Side-chain recognition between an antibody Fv and a DUF1707 protein

The surface that the Fv covered on its target, a DUF1707 domain-containing protein from Actinopolymorpha rutila, was mostly helical. One segment offered acidic and small residues, and another a row of arginines. All structures and binding outcomes described here were computed, not measured.

Target: MTEAMTGAEMFLVRIGDAERGTCLDALTEHHRYGRLSAEECDRRQQAALEALTAADLGRLVADLPSLPTGVDRRVRRLAAR

Starting Fv: VH: DVQLQESGPGLVKPSQSLSLTCSVTGYSITSVDEWNWIRQFPGNKLEWMGYIDDNGNTGYNPSLKNRVSITRDTSKNQFFLKLNSVTAEDTARYYCTREDFSIFYWGQGTLVTVSA VL: DIVMTQSQKFMSTSVGDRVSITCKASQNILHQLAWYQQKPGQSPKLLIYSTSSRHTGVPDRFTGSGSGTDFTLTINNMKSEDLADYFCQQIHSDPYTFGAGTKLELK

Modelled complex:
Amino acid sequence: MTEAMTGAEMFLVRIGDAERGTCLDALTEHHRYGRLSAEECDRRQQAALEALTAADLGRLVADLPSLPTGVDRRVRRLAAR
Amino acid sequence: DVQLQESGPGLVKPSQSLSLTCSVTGYSITSVDEWNWIRQFPGNKLEWMGYIDDNGNTGYNPSLKNRVSITRDTSKNQFFLKLNSVTAEDTARYYCTREDFSIFYWGQGTLVTVSA
Amino acid sequence: DIVMTQSQKFMSTSVGDRVSITCKASQNILHQLAWYQQKPGQSPKLLIYSTSSRHTGVPDRFTGSGSGTDFTLTINNMKSEDLADYFCQQIHSDPYTFGAGTKLELK
Repeated sequence: MTEAMTGAEMFLVRIGDAERGTCLDALTEHHRYGRLSAEECDRRQQAALEALTAADLGRLVADLPSLPTGVDRRVRRLAAR
Repeated sequence: DVQLQESGPGLVKPSQSLSLTCSVTGYSITSVDEWNWIRQFPGNKLEWMGYIDDNGNTGYNPSLKNRVSITRDTSKNQFFLKLNSVTAEDTARYYCTREDFSIFYWGQGTLVTVSA
Repeated sequence: DIVMTQSQKFMSTSVGDRVSITCKASQNILHQLAWYQQKPGQSPKLLIYSTSSRHTGVPDRFTGSGSGTDFTLTINNMKSEDLADYFCQQIHSDPYTFGAGTKLELK
């Protein structure tokens, strides 16, 4: 049980392998579009594998311009939850 | 418990516009999801037509050549399809869907026939 | 557009068989692949999303596998209620696209 949770943390969506995998896929697309170096993409993908909440995953793409792909929109929607 | 129900005229004449309504119950269309229209032709081919999201942003299949628009009325919890300049090739069963992450929930579909 | 190809339009099978339905994407769609079942007069029913994740209520005899461009839906211990059309869908890139379907029939 985590020590003290904030109200915002109480509303964060917990995630599974499908959500983490979709974030890995989105980061691959951002790299393909030239928005991330291979090294930076690897670092973010490592963070996605360690993610515990939807907000954790959303932060990994939040500073990137949106892509015209369903996979990018899907990850960003997790963070908005 | 989310339910989607398509409604609209079943018969449309060529060159006119097709207009359909998706009525959503059990879930708000302003919640964080995408709302799609997908049609199924005779012979079972499926075609994604486009979406409207929780903020009202839209994206459309380029194959529809700007004939399509998707709108919503959040006060009625409904979203709409308009397809202009229809031909017999637009005859299909039209579905509305809720896209929750990677999971699509489908309405029952409504048959629209385009015939003189 | 990403073209999704299901090379078998029809498959003849028997109750109890293991059936494998394939889907090939024209370009890498990573894991963004879904499988649907459709019976006459019904809307498509989601079976598998994200390549291998089973949707709630779907029996465990349905499994999905693959990645990139090559994907497979496997039905173990085929039952008469599994006679249907099966479609793959990519949701990686807009426009989302579907395979043309594979119809399972009894021998």

Numbering is sequential along each chain. Binder residues carry the prefix VH or VL, and unprefixed residues belong to the target. Each variant was compared with the baseline, the best design up to that point.

The first variant was VH D53S + VL Q32W. The aspartate had formed a salt bridge with R77, and the glutamine had hydrogen-bonded to T22, D25 and R74. In predicted binding, the pair looked like a step backward. Tryptophan packed against T22, V71 and R74 but hydrogen-bonded only to D25, while serine made no steady contact and VH D54 also released R77. The added packing probably could not repay the lost polar bonds.

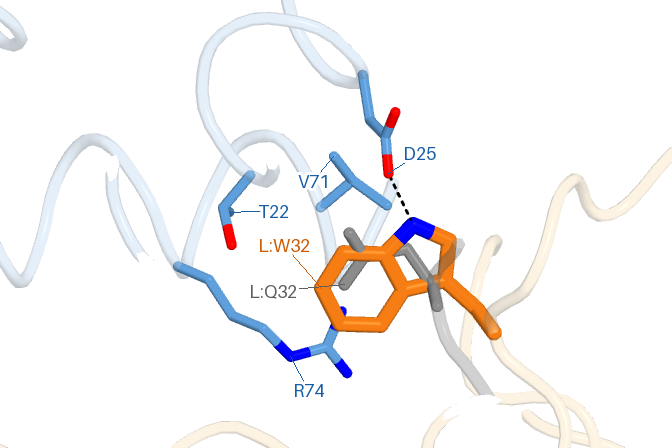
VL Q32W beside T22, D25, V71 and R74, with the old side chain gray, the new one orange and target residues blue. Each close-up shows one of several predicted models, with close polar atoms joined by dashes; the text follows the consensus of the predictions, so the two can differ.

VL L30K + VL D94F replaced a leucine lying against D25 and T28 and an aspartate paired with R73. It left the Fv a much weaker predicted binder, with no reliable placement on the target. Removing a negative charge and adding a positive one may have suited this arginine-rich site poorly.

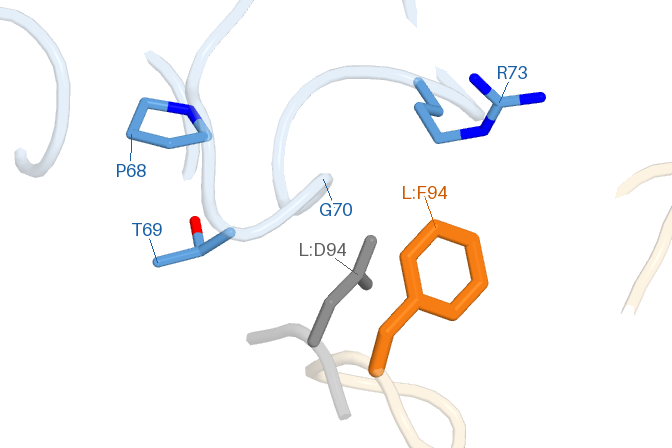
VL D94F with P68, T69, G70 and R73.

VH D100Y + VL S50V altered the salt-bridge partner of R81 and a serine that grazed A18 and T22. In this variant, the modelled bond with the target was stronger, and it became the baseline. Tyrosine rested against R81 and valine against A18, although VH F101 lost its backbone hydrogen bond to R74. Valine plausibly gave the alanine's methyl group a better nonpolar partner, but the substitutions were not tested separately.

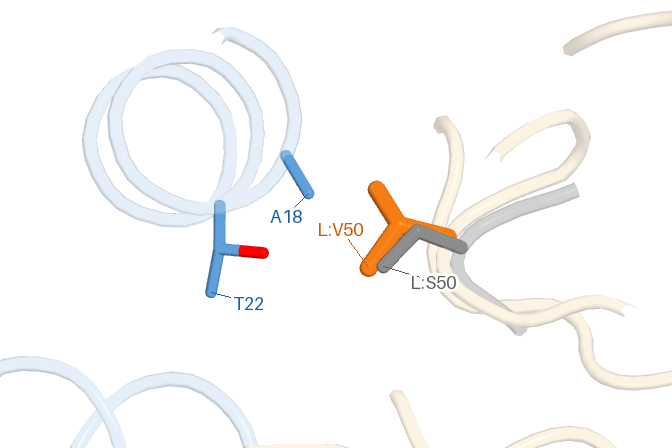
VL S50V with A18 and T22.

VH V32I + VH Y51I + VH E99T was built from this new baseline. The valine had touched R77, A80 and R81, the tyrosine had lain against R73, and the glutamate had paired with R74. The variant was predicted to be much the weaker binder. VH I32 shifted toward L78, VH I51 scarcely reached R73, and VH T99 had no steady partner. Weakening the hold on R73 and R74 together probably outweighed new contacts with E19 and R81.

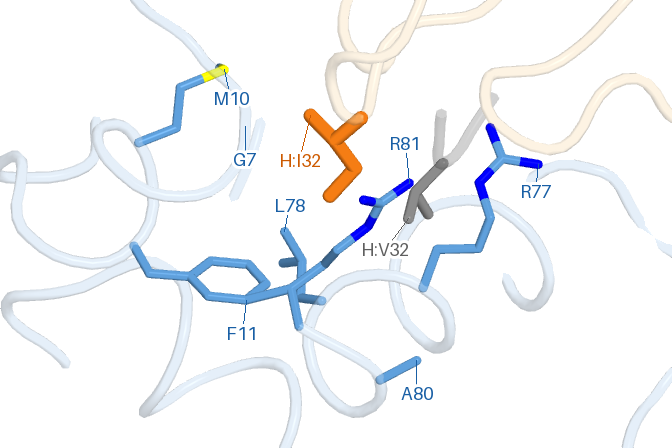
VH V32I with G7, M10, F11, R77, L78, A80 and R81.

VH Y100D + VL H31Q + VL H92L changed the tyrosine on R81 and the histidines hydrogen-bonded to D25 and E29, respectively. This Fv was expected to outbind the baseline, and all three substitutions were carried forward. The restored aspartate paired with R81 again. Glutamine kept the bonds to D25 and also reached the backbone of G21. Leucine gave up the E29 hydrogen bond but packed against E29 and V71, preserving the backbone bond to V71. Each change offered a plausible gain in fit.

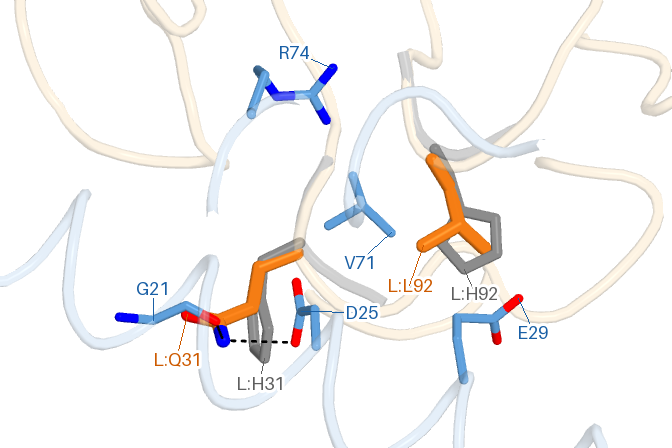
VL H92L and VL H31Q with G21, D25, E29, V71 and R74.

VH V32D + VL Q31S + VL I91S replaced the valine against R77 and R81, the glutamine bound to G21 and D25, and an isoleucine against R74. Predicted affinity turned out about unchanged, so the baseline stayed. Aspartate formed salt bridges with R77 and R81, VL S31 held D25 but not G21, and VL S91 hydrogen-bonded to R74. New polar bonds may have balanced the lost packing.

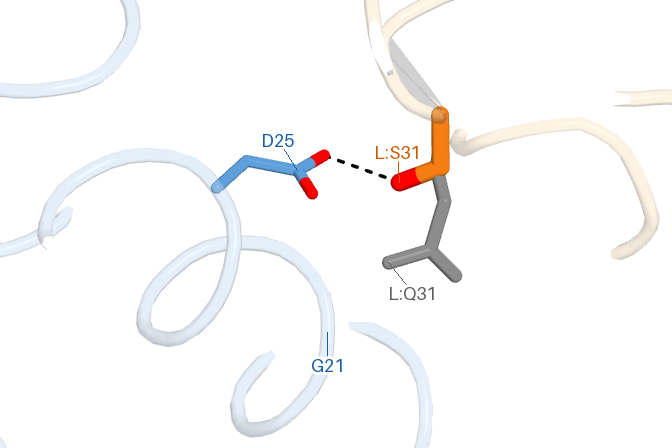
VL Q31S with G21 and D25.

VH D33E + VH Y51Q + VL S53M altered another partner of R81, the tyrosine against R73 and a serine at the edge of A18. The computed result looked like a setback. Glutamine hydrogen-bonded to R73 and methionine packed on A18, but glutamate only brushed R77 and R81. Keeping the charge had not kept the salt bridge, perhaps because the longer side chain misplaced its carboxylate.

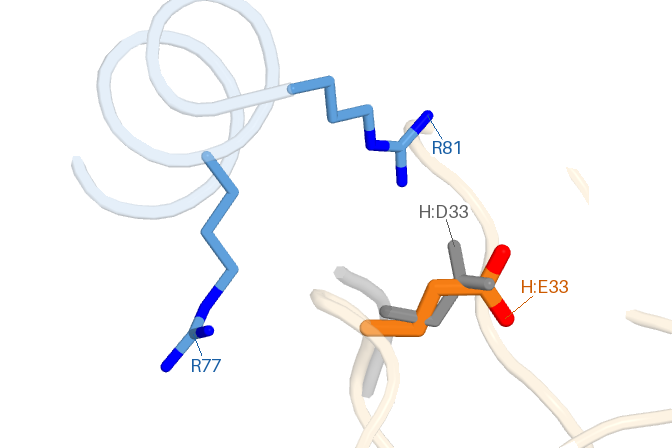
VH D33E with R77 and R81.

VH D33H + VH S102W changed the same aspartate and a serine that just reached R74. It left the Fv with weaker predicted binding. Tryptophan lay against A18, E19 and R74 and hydrogen-bonded to T22. However, histidine did not hold R81, and both VH D53 and VH D54 let go of R77, which paired with VH E99 instead. The disturbed charge network likely cost more than the large ring supplied.

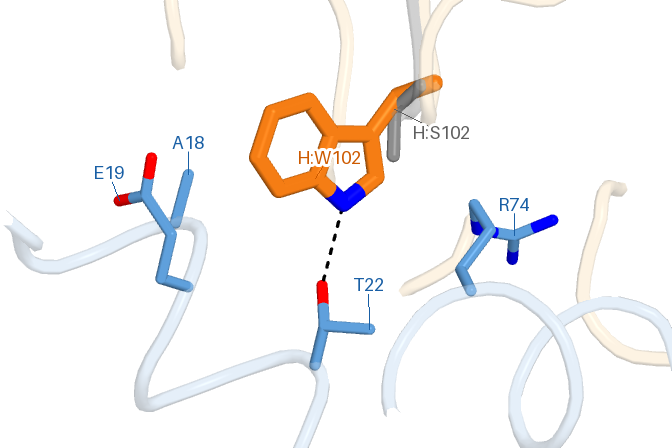
VH S102W with A18, E19, T22 and R74.

VH S102K + VL L92V replaced that serine near R74 and the leucine against E29 and V71. Here the predicted bond with the target was far weaker, and no dependable complex emerged. Lysine may have been repelled by R74, or the shorter, beta-branched valine may have fitted poorly.

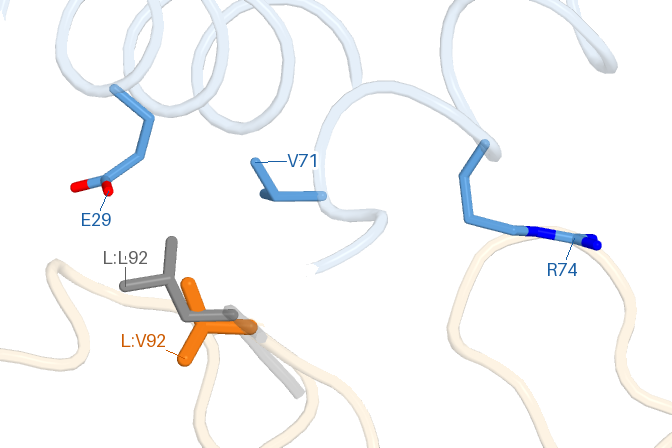
VL L92V with E29, V71 and R74.

VH N57D + VL I91T changed an asparagine without a steady partner and the isoleucine against R74. Built from the same baseline, it was modelled as neither stronger nor weaker and was not kept. The new aspartate also found no partner. Threonine, like serine earlier, retained the backbone bond to R74 and traded packing for a hydrogen bond, suggesting that this position accepted either chemistry.

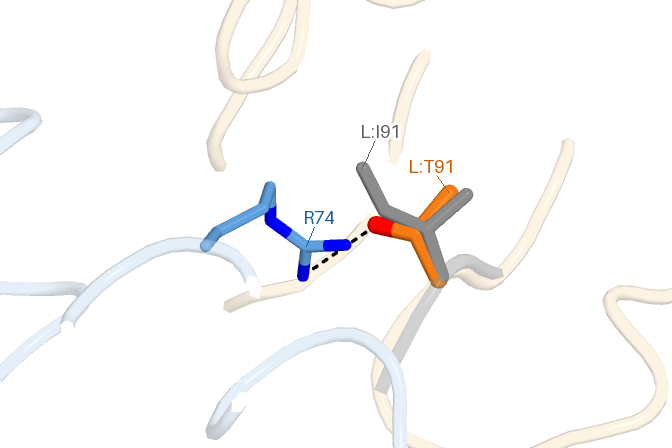
VL I91T with R74.

VH F101G + VL L92P replaced the phenylalanine set among A18, E19, T22, R74 and L78, along with the leucine on E29 and V71. This Fv was predicted to underperform the baseline severely and had no trustworthy binding position. Glycine removed a ring that spanned both target segments, while proline lacks an amide hydrogen and restricts the backbone. Either could have been responsible.

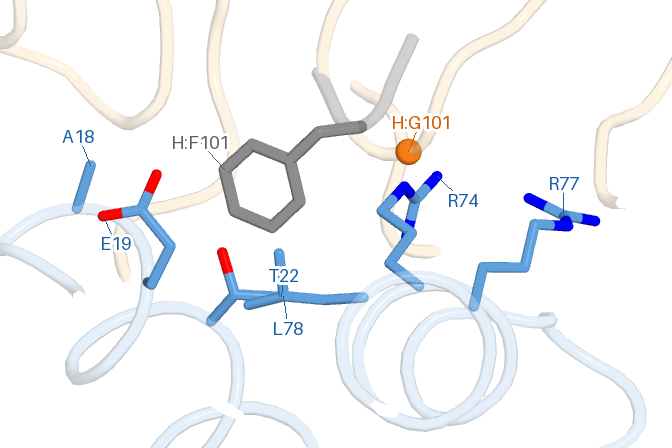
VH F101G with A18, E19, T22, R74, R77 and L78.

VH F101M + VL L92F changed the same ring and leucine while keeping both positions hydrophobic. Computed affinity turned out much lower. Methionine lay against R74, L78 and R81, abandoning A18, E19 and T22. VL F92 still touched E29 and V71 but lost the backbone bond to V71. Shape therefore seemed to matter beyond hydrophobicity at one or both positions.

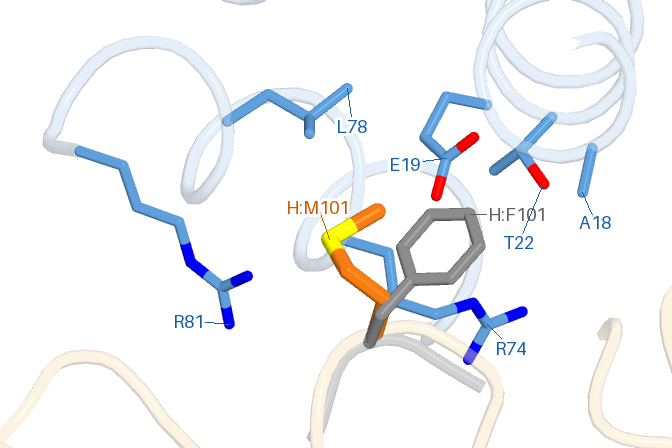
VH F101M with A18, E19, T22, R74, L78 and R81.

VL Q31H + VL L92H returned the glutamine on G21 and D25 and the leucine on E29 and V71 to their starting identities. The reversion looked like a step down in predicted binding. The hydrogen bond to E29 came back, but the bond to G21 and the packing on V71 disappeared. This supported glutamine and leucine as a pair, without showing which contributed more.

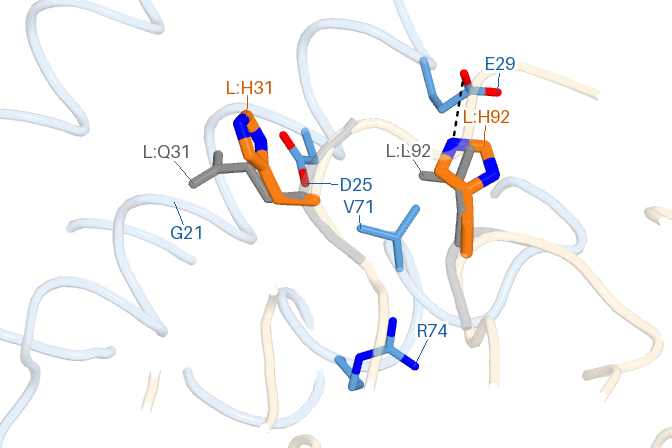
VL L92H and VL Q31H with G21, D25, E29, V71 and R74.

VL L30F + VL V50S replaced the leucine against D25 and T28 and the valine against A18. It left the Fv a poorer binder in the model. Serine still touched A18 and phenylalanine extended to E29, but VL Q31 lost its bond to G21 and much of its hold on D25. The ring may have crowded its neighbor, though losing valine could also have contributed.

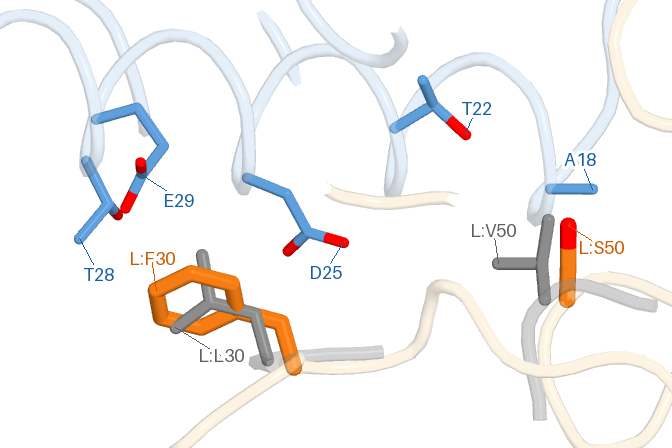
VL L30F and VL V50S with A18, T22, D25, T28 and E29.

VL L30I + VL Y49Q changed that leucine again, together with a framework tyrosine against A18. The bond with the target was predicted to be much weaker than in the baseline. Both new residues kept their predecessors' partners, so local contacts did not explain the drop. Farther away, R77 switched from VH D53 and VH D54 to VH E99, and VL Y96 lost its hydrogen bond to R73.

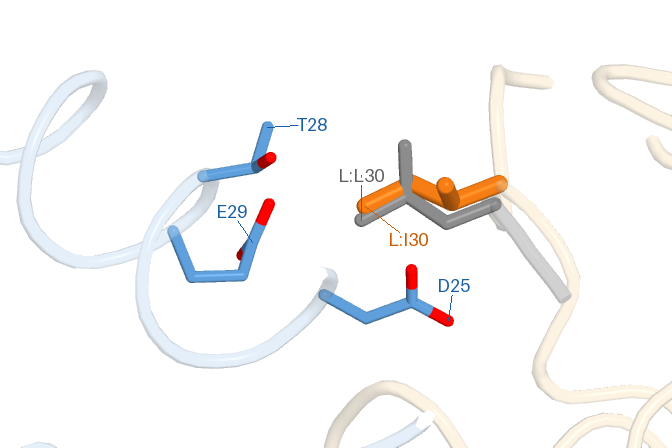
VL L30I with D25, T28 and E29.

VH D53R + VL S93D, also built from the baseline, replaced an aspartate paired with R77 and a serine against T69. It was the weaker predicted binder. VL D93 simply stayed against T69. VH R53 lay against R77 without a salt bridge, and R77 again left VH D54 for VH E99. As with serine at VH 53, losing the negative charge was a likely liability.

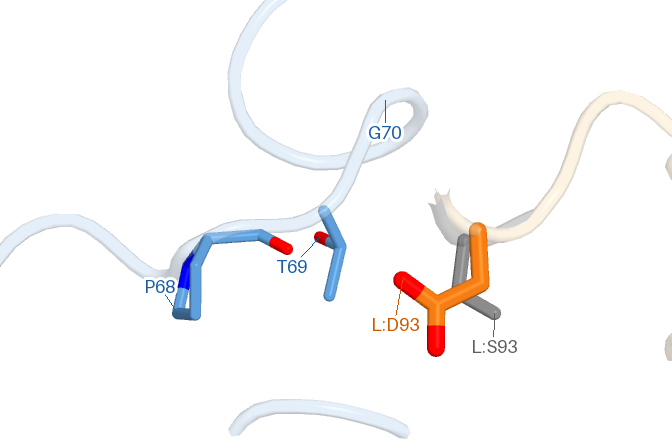
VL S93D with P68, T69 and G70.

The best design overall carried VL H31Q + VL S50V + VL H92L, with VH back at its starting sequence. It had a confidently modelled interface and was predicted to bind far better than the starting Fv.

Final Fv: VH: DVQLQESGPGLVKPSQSLSLTCSVTGYSITSVDEWNWIRQFPGNKLEWMGYIDDNGNTGYNPSLKNRVSITRDTSKNQFFLKLNSVTAEDTARYYCTREDFSIFYWGQGTLVTVSA VL: DIVMTQSQKFMSTSVGDRVSITCKASQNILQQLAWYQQKPGQSPKLLIYVTSSRHTGVPDRFTGSGSGTDFTLTINNMKSEDLADYFCQQILSDPYTFGAGTKLELK

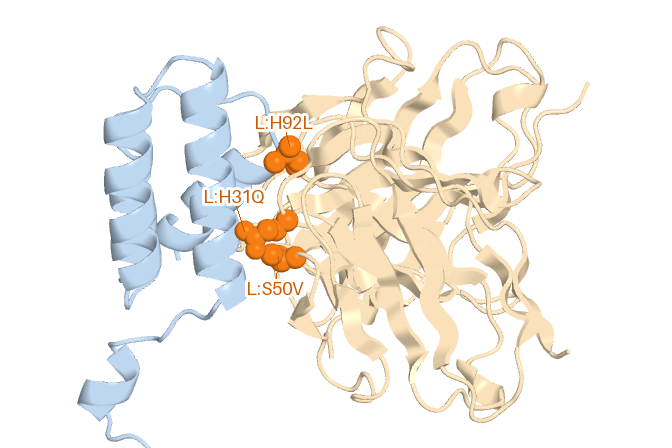
The final complex, with the target pale blue, the binder pale orange and side chains that differ from the start as orange spheres.

For this target, the predictions favored carboxylates facing the arginines: VH E34 and VL D94 at R73, VH E99 at R74, VH E34, VH D53 and VH D54 at R77, and VH D33 and VH D100 at R81. They also favored an aromatic ring at VH 101 between the target segments and tyrosine at VH 51 against R73. In VL, the preferred arrangement placed glutamines at 31 and 32 around D25, leucines at 30 and 92 against T28 and V71, respectively, and tyrosine at 49 and valine at 50 over A18. VL 91 appeared to tolerate small hydroxyl side chains.

The predictions disfavored adding positive charge, disturbing the aspartates around R77, and assuming that a bulkier or chemically similar side chain would fit. Because every variant combined substitutions, these preferences were better supported for groups of residues than for any single position.